Target, the ribonuclease P protein component of a Candidatus Parcubacteria bacterium (possibly one domain of it): MEKIKRLQRKDFKEVLEKGKTINTSYLVLKYLKQNLPYFRLGILISKKVSKKATERNKIKRRIREIVRLNLPETSQKMDMVFIVIPGIKNEFSILKEKVLRIFEKLKNAE

Starting binder, a nanobody (VHH), numbered sequentially rather than by an antibody scheme: DVQLVESGGGSVQAGGSLRLSCAASGKTSIIYEMGWFRQAPGKEREGVAAGFLFGPITYYADSVKGRFTVSLDNAENTVYLQMNSLKPEDTALYYCAAEGWDLSGDDGGGEITYWGQGTQVTVSS

Predicted structure:
């Protein structure tokens, strides 16, 4: 069974409004605990990160892959919205470092 | 959707200070950036200062660096612009702007900019 699914656009607003926040430099997580048996993932990137849609989509794909492979073990599943901050470097190792830092903080906040 | 209400404009002598404020209301959870633009008569609208609501990231036009400070109150969905050492060339209509996610679209979504009505700043020599 899938451990993570796509967060639908209609559900982003609740996570943004009611979710808790974990910050790192250039990458922010908003998250909201929920009762589904899987995580749901959304990613928001503004044109200020890059004016090229192809680059923004590449960042999204990399973050999705990193998250899928490194999901935290938590007592309750969550809706997660990653927000990419201008200045982020589109390098896989840097994106991975930031995602893993967020997941470490998320586990400690349990 | 999102409504922006500016206040704090007025007239001041060169060297003086003013503080602008702009409160956002409505669907504010989709806003990720708030800031200020200005337009002098006969000039194009230009960005002045902005702040990102998810972190301490700020941006300033070169012409205002060191004199203007943008700050954000996320709890009140309000952006401020502290304008010090004002010069006659700062005279303009100042617009509050907010950028947010357009969540009505498909995956990848769009961005939308909301504008206030503007507040006049006049700096006399």
């Amino acid at each position: 069974m899938e451990k993570i699914k796509r967060l639908q656009r209609k559900d982003f607003k609740e996570v943004l409004e009611k979710g808790k926040t974990i910050n790192t430099s250039y990458l922010v997580l908003k998250y909201l605990k929920q009762n589904l048996p899987y995580f749901r993932l959304g990613i928001l990137i503004s044109k200020k990160v890059s004016k090229k849609a192809t680059e923004r989509n590449k960042i999204k794909r990399r973050i999705r892959e990193i998250v899928r492979l490194n999901l935290p073990e938590t007592s309750q599943k969550m809706d997660m919205v990653f927000i990419v901050i201008p200045g982020i470097k589109n390098e896989f190792s840097i994106l991975k470092e930031k995602v893993l830092r967020i997941f470490e903080k998320l586990k400690n906040a349990e | 959707d999102v409504q922006l209400v500016e206040s704090g404009g007025g007239s001041v002598q060169a060297g003086g200070s003013l503080r602008l404020s702009c409160a956002a209301s409505g669907k504010t959870s989709i806003i990720y950036e708030m800031g200020w633009f200005r337009q002098a008569p006969g000039k194009e609208r230009e960005g002045v200062a902005a702040g990102f609501l998810f972190g301490p990231i700020t941006y300033y036009a070169d012409s205002v660096k060191g004199r203007f400070t943008v700050s954000l109150d996320n709890a009140e969905n309000t952006v401020y612009l502290q304008m010090n050492s004002l010069k006659p060339e700062d005279t303009a209509l100042y617009y509050c702007a907010a950028e947010g996610w357009d969540l009505s679209g498909d995956d990848g979504g769009g961005e939308i900019t909301y504008w206030g009505q503007g507040t006049q700043v006049t700096v006399s020599s």

The site combined a helical face (Arg9, Phe12, Lys13, Leu16, Glu17), largely hydrophobic strands and loops (Val28, Ile83, Ile85, Pro86), and the stretch from Leu44 to Lys48. The binder's CDR1 and CDR3 reached both the helix and that stretch, while CDR2 covered the hydrophobic patch. All structures and binding outcomes here were computed, and none came from an assay.

Mutations were made in the binder, each variant built on and compared with the baseline, the best design up to that point.

Seemingly, the Ser29Tyr variant's predicted affinity was higher than that of the starting design. In CDR1, serine had rested against the target's Leu16 and Glu17, and the longer tyrosine also reached Lys13. The binder's Lys27 no longer sat near that lysine, plausibly easing charge repulsion, although its Leu103 lost touch with Lys13 too. This became the baseline.

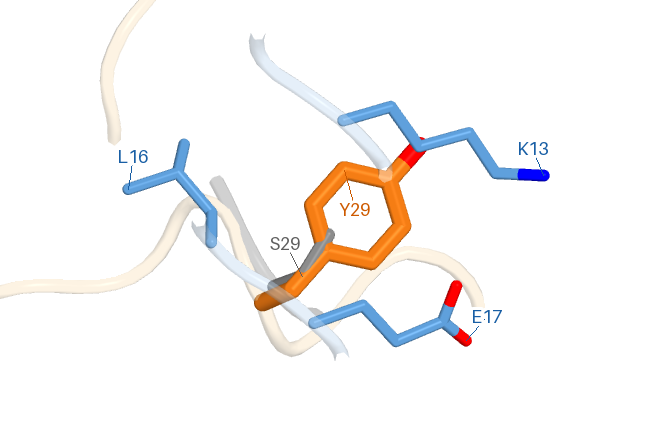
Ser29Tyr beside the target's Lys13, Leu16 and Glu17, with the old side chain gray, the new one orange and target residues blue. These views use one predicted model apiece and draw its polar contacts as dashes; a bond that most other predictions lack is treated as absent in the text.

The modelled outcome of Tyr29Phe+Gly108Pro for engagement of the target was a large loss. Phenylalanine, lacking only the hydroxyl, kept no stable hold on the target's helix, where the binder's Ile30 now met Leu16. In CDR3, Pro108 settled against the target's Arg9 and Phe12. The vacated helix contact was the likelier cause, though the mutations came together.

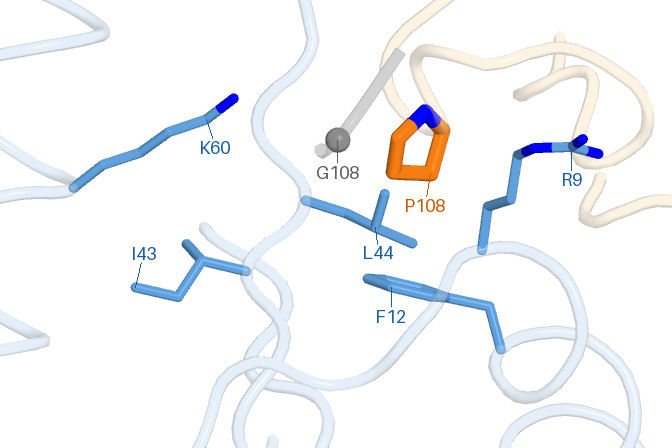
Gly108Pro with the target's Arg9, Phe12, Ile43, Leu44 and Lys60.

Glu111Gln, in the binder's CDR3, left predicted binding about as it was. Glutamine no longer leaned on the target's Ser46 but kept the hydrogen bond to the Lys47 backbone. An amide can accept that bond too, so the negative charge appeared dispensable.

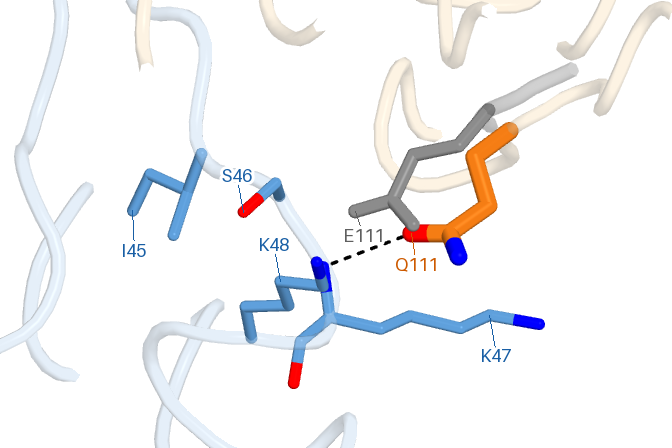
Glu111Gln with the target's Ile45, Ser46, Lys47 and Lys48.

Introduced into the binder, Tyr29Val gave a computed affinity that was severely compromised. The short, branched valine lost tyrosine's contacts with the target's Lys13, Leu16 and Glu17. The binder's Ile30 again moved onto Leu16, evidently a poor replacement.

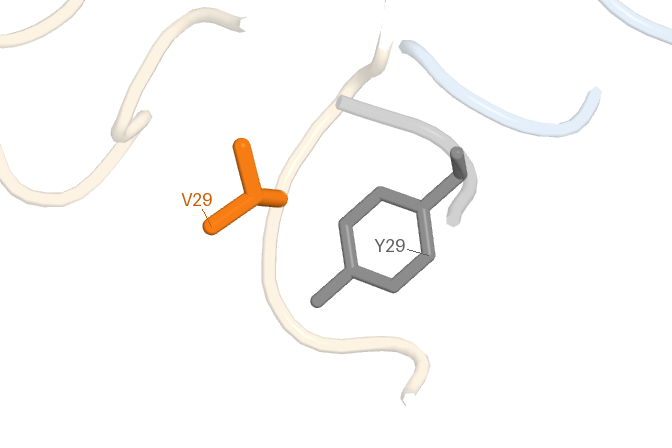
Tyr29Val, with the old binder overlaid on the new pose and no target residue near enough to draw.

The short version for Ser104Thr+Asp107Ser: likely no change in modelled binding. Both new CDR3 residues only grazed the target's Arg9. Asp107 had formed a salt bridge with the target's Arg6, and giving it up at no apparent net cost suggested that it contributed little.

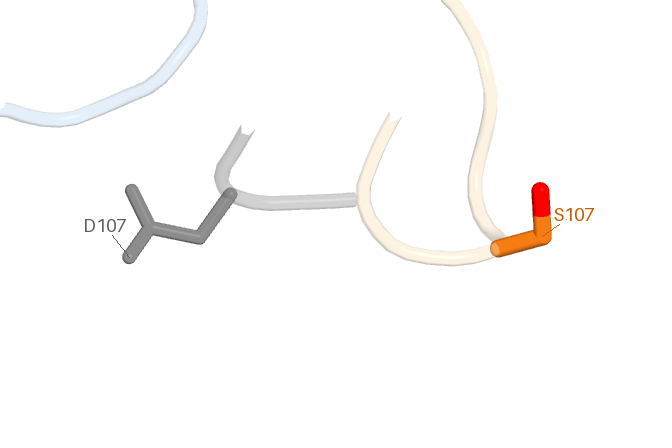
Asp107Ser, with the old binder overlaid on the new pose and no target residue near enough to draw.

The Ser104Gly+Gly108Pro variant's predicted affinity seemed about the same as the baseline's. Position 104 had no lasting contact either way, while Pro108 nestled against the target's Phe12 and Leu44. Proline was thus tolerated here, pointing further to Tyr29Phe as the cause of the earlier loss. The baseline was unchanged.

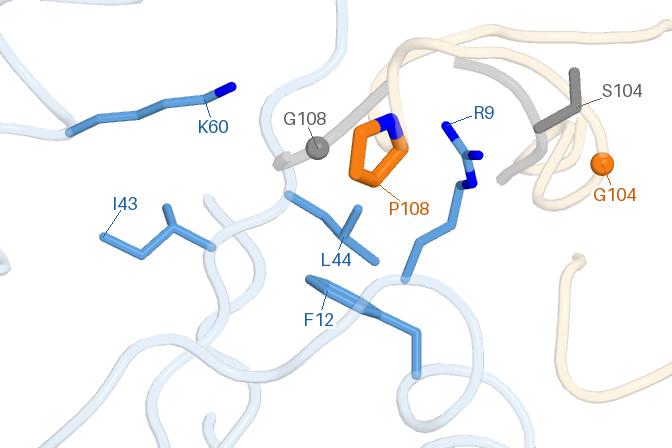
Gly108Pro and Ser104Gly with the target's Arg9, Phe12, Ile43, Leu44 and Lys60.

For Tyr29Ile+Tyr32Asn+Ser104Lys+Gly108Arg, the computed outcome was a large loss of engagement. Ile29 came off the target's helix, Asn32 only brushed its Ser46 and Ile83, and neither new basic residue found a steady partner. Added positive charge may have suited this basic surface poorly, but losing Tyr29 could have been enough.

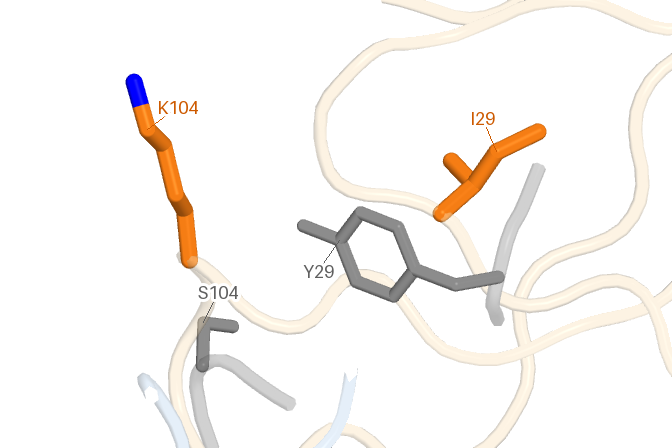
Tyr29Ile and Ser104Lys, with the old binder overlaid on the new pose and no target residue near enough to draw.

Tyr29Phe+Phe54Tyr, in the binder's CDR1 and CDR2, greatly weakened predicted binding. Phe29 again failed to hold the helix. Tyr54 kept phenylalanine's contact with the target's Val28 but dropped the one with Ile83, and its own effect could not be separated.

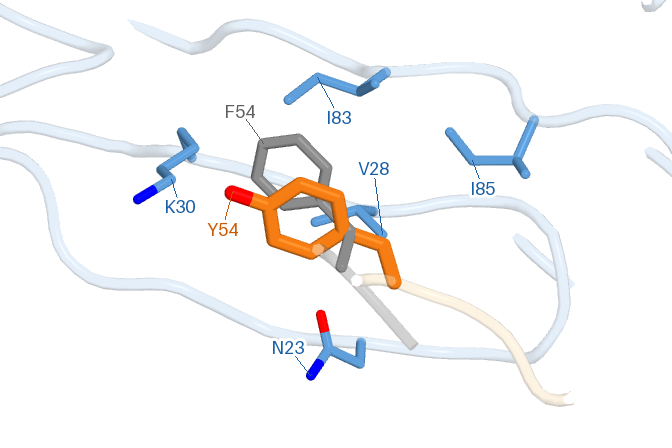
Phe54Tyr with the target's Asn23, Val28, Lys30, Ile83 and Ile85.

Phe54Gly+Trp101Phe gave the binder an expected affinity that was compromised. Glycine traded the ring's contacts with the target's Val28 and Ile83 for a backbone hydrogen bond to Asn23. In CDR3, Phe101 still lay on the target's Leu44 and Ile83 and also touched Ser46. Both mutations shrank the hydrophobic surface, and either could have been costly.

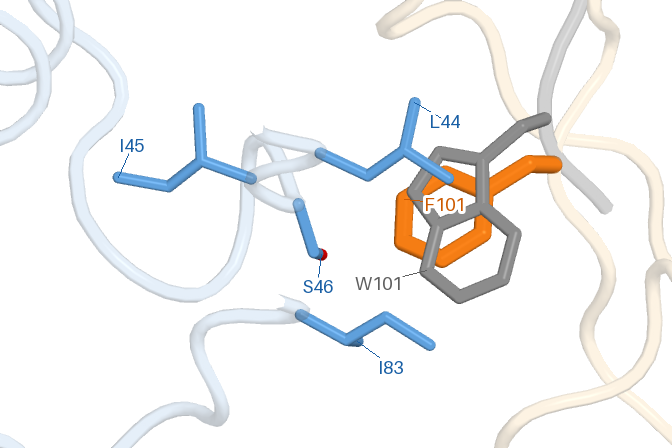
Trp101Phe with the target's Leu44, Ile45, Ser46 and Ile83.

In short, Tyr29Arg meant much worse binding in the model. Arginine was long enough to reach the helix and might have paired with the target's Glu17, yet it made no lasting contact, perhaps repelled by the target's Lys13. Only serine and tyrosine had stayed on the helix, hinting that a hydroxyl helped, although no hydrogen bond was identified.

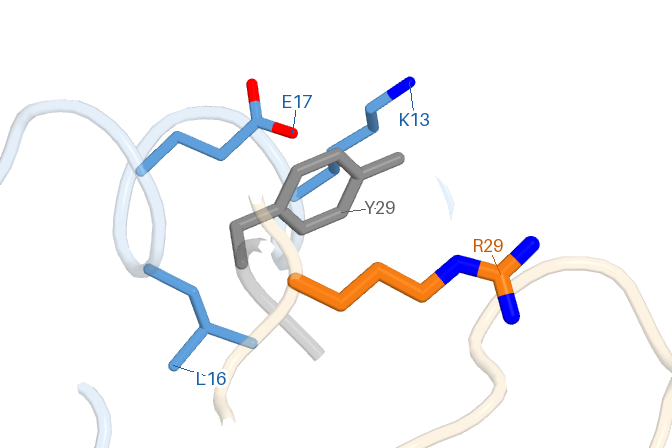
Tyr29Arg with the target's Lys13, Leu16 and Glu17.

Seemingly, the Tyr32His+Phe54Tyr variant had a higher predicted affinity than the baseline. His32 touched the target's Ser46 only lightly, and the binder's Phe52 now reached that residue. Tyr54 covered the target's Val28 and Ile83 and extended to Lys30, a mixed surface that plausibly suited a ring with a polar tip. Both mutations were carried forward, with neither singled out.

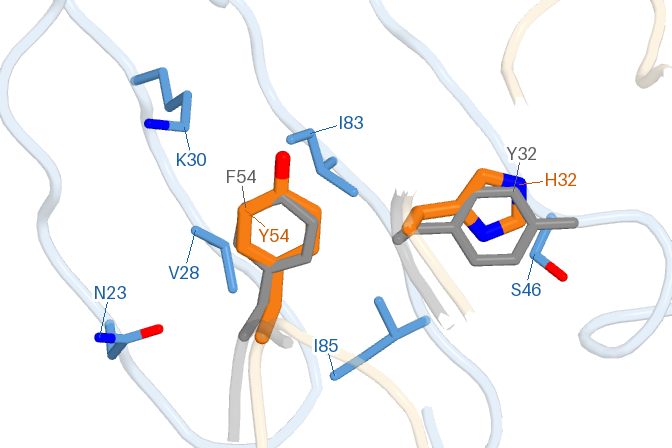
Phe54Tyr and Tyr32His with the target's Asn23, Val28, Lys30, Ser46, Ile83 and Ile85.

The computed outcome of Leu103Tyr for engagement was a loss. This CDR3 leucine had rested on the target's Phe12, and tyrosine spread onto Arg9 and Leu16 as well. The broader contact did not explain the result, though the bulkier ring may have fitted awkwardly.

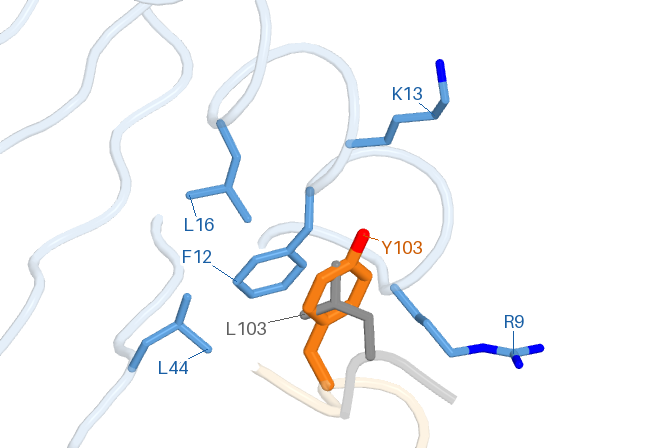
Leu103Tyr with the target's Arg9, Phe12, Lys13, Leu16 and Leu44.

Phe52Trp+Gly105Ser+Gly108Pro+Gly109Asn, in the binder's CDR2 and CDR3, strengthened predicted binding. Trp52 set a larger ring on the same target residues, Ser46, Ile85 and Pro86, while Ser105 merely skimmed Arg9. Pro108 met the target's Phe12, and Asn109, where glycine had made no stable contact, lay on Leu44 and hydrogen-bonded to the Ile45 backbone.

Elsewhere, the binder's Tyr54 shifted to the target's Thr21, its Pro56 reached Ile85, and its Glu99 formed a salt bridge with Lys48. Replacing glycines may also have stiffened CDR3. The whole set entered the baseline, with no way to divide the credit.

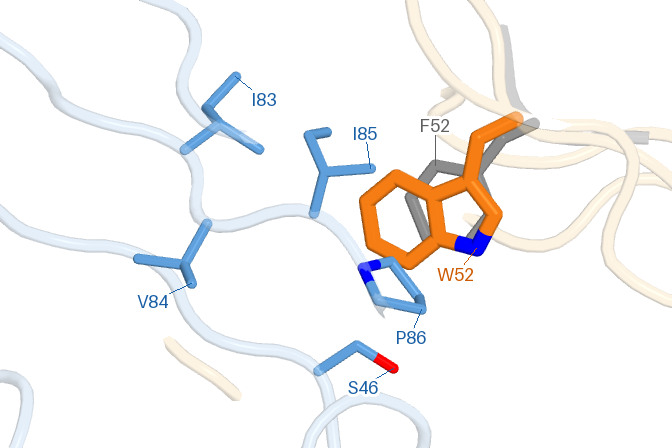
Phe52Trp with the target's Ser46, Ile83, Val84, Ile85 and Pro86.

Introduced into the binder, Ser104Gly+Thr113Ala gave a reduced modelled affinity. Position 104 lost only a glancing touch on the target's Arg9, and position 113 had no steady contact before or after. The binder's Tyr54 and Pro56 left the target's Thr21 and Ile85, with Tyr54 returning to its earlier patch. The direct contacts explained little, so an effect on loop shape was possible.

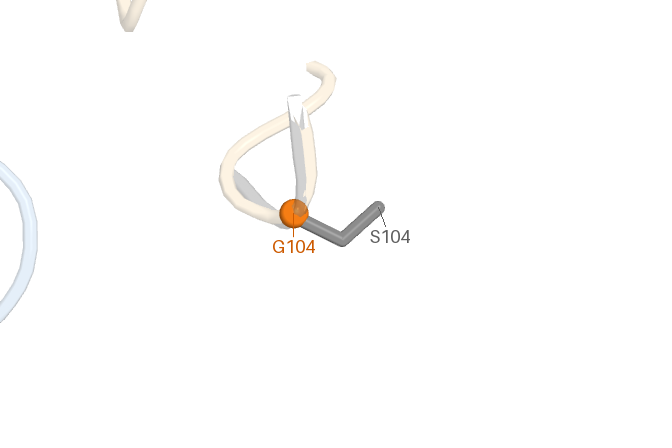
Ser104Gly, with no target residue near enough to draw.

The short version for Leu103Glu+Ser105Tyr+Asp106Glu+Glu111Asp: likely much worse binding, as computed. Leu103, by then against the target's Lys13 and Leu16, gave way to a glutamate whose backbone hydrogen-bonded to Arg9. Tyr105 and Glu106 made little or no contact, while Asp111 kept the hydrogen bonds to the target's Ser46 and Lys47 backbone. The pose shifted, and losing the hydrophobic leucine was a plausible but unisolated cause.

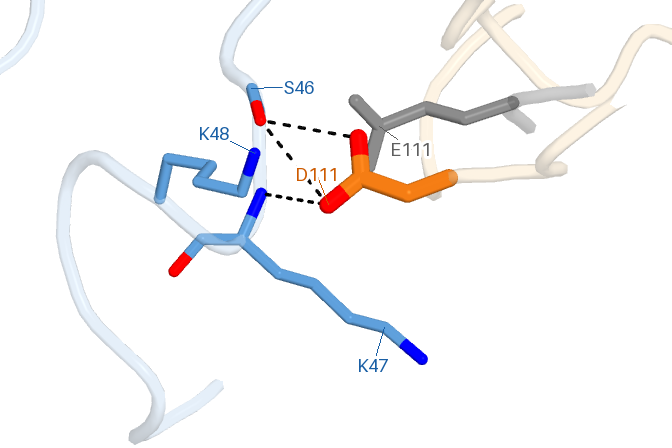
Glu111Asp with the target's Ser46, Lys47 and Lys48.

The Glu33Asp+Gly55Ala variant's expected affinity seemed to match the baseline's. In CDR1, the shorter aspartate preserved the salt bridge to the target's Lys48, and in CDR2, Ala55 grazed its Ile85 as glycine had. The binder's Tyr54 and Pro56 again left Thr21 and Ile85, so that rearrangement did not itself imply a penalty. Neither mutation was kept.

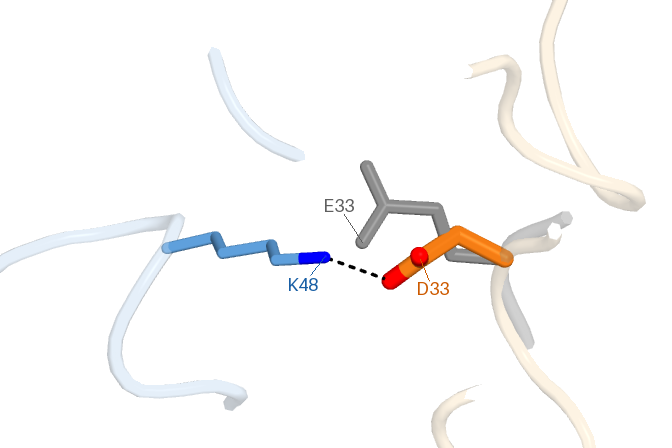
Glu33Asp with the target's Lys48.

The predicted outcome of Ser104Pro for engagement was a loss. Like serine, proline made only marginal contact with the target's Arg9, but nearby the binder's Trp101 exchanged the target's Ile45 for Ile83, and its Leu103 picked up Phe12. Proline's constrained backbone may have bent CDR3 unfavorably.

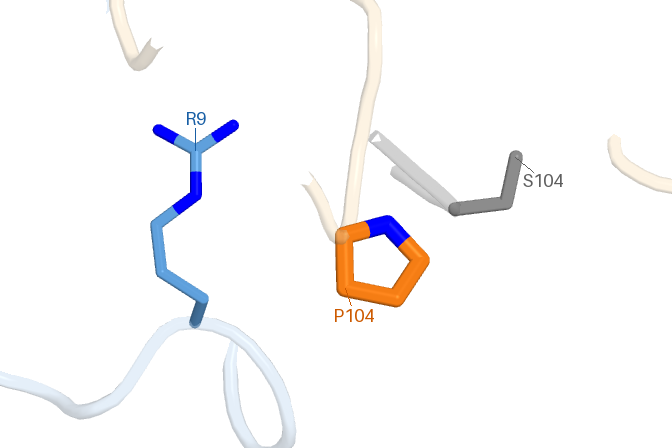
Ser104Pro with the target's Arg9.

The best design overall carried Ser29Tyr+Tyr32His+Phe52Trp+Phe54Tyr+Gly105Ser+Gly108Pro+Gly109Asn. It was predicted to bind far better than the start, with a confidently modelled interface.

Final sequence: DVQLVESGGGSVQAGGSLRLSCAASGKTYIIHEMGWFRQAPGKEREGVAAGWLYGPITYYADSVKGRFTVSLDNAENTVYLQMNSLKPEDTALYYCAAEGWDLSSDDPNGEITYWGQGTQVTVSS

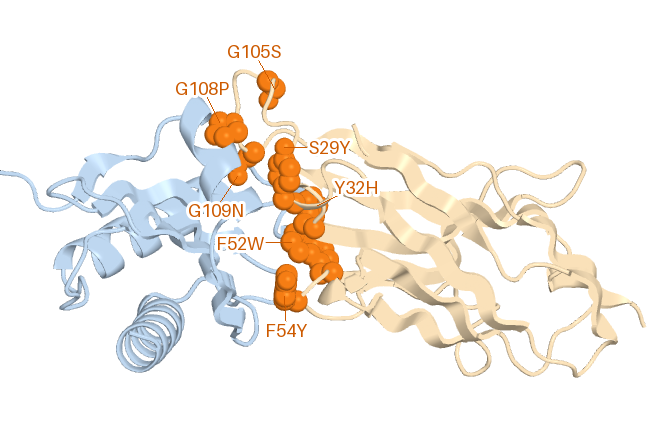
The final complex, with the target pale blue, the binder pale orange and side chains that differ from the start as orange spheres.

Above all, the predictions favored tyrosine at binder position 29, against the target's Lys13, Leu16 and Glu17. They favored leucine at 103 on the same helix, and aromatic rings over the strands and loops: Trp52 on the target's Ile85 and Pro86, Tyr54 near its Thr21 or Val28, and Trp101 along its Leu44 to Ser46. Pro108 on the target's Phe12 and Asn109 at its Ile45 backbone completed that surface, although their benefit was seen only in combination.

The polar positions appeared more forgiving. The target's Lys48 was met by acids at binder positions 33 and 99, with either glutamate or aspartate serving at 33. Its Lys47 backbone took a hydrogen bond from position 111, where glutamine did about as well as glutamate. The predictions argued against every tested replacement of Tyr29, against tyrosine at 103 and against proline at 104. With less certainty, they also disfavored an acid at 103 and shrinking the side chains at 54 and 101 together.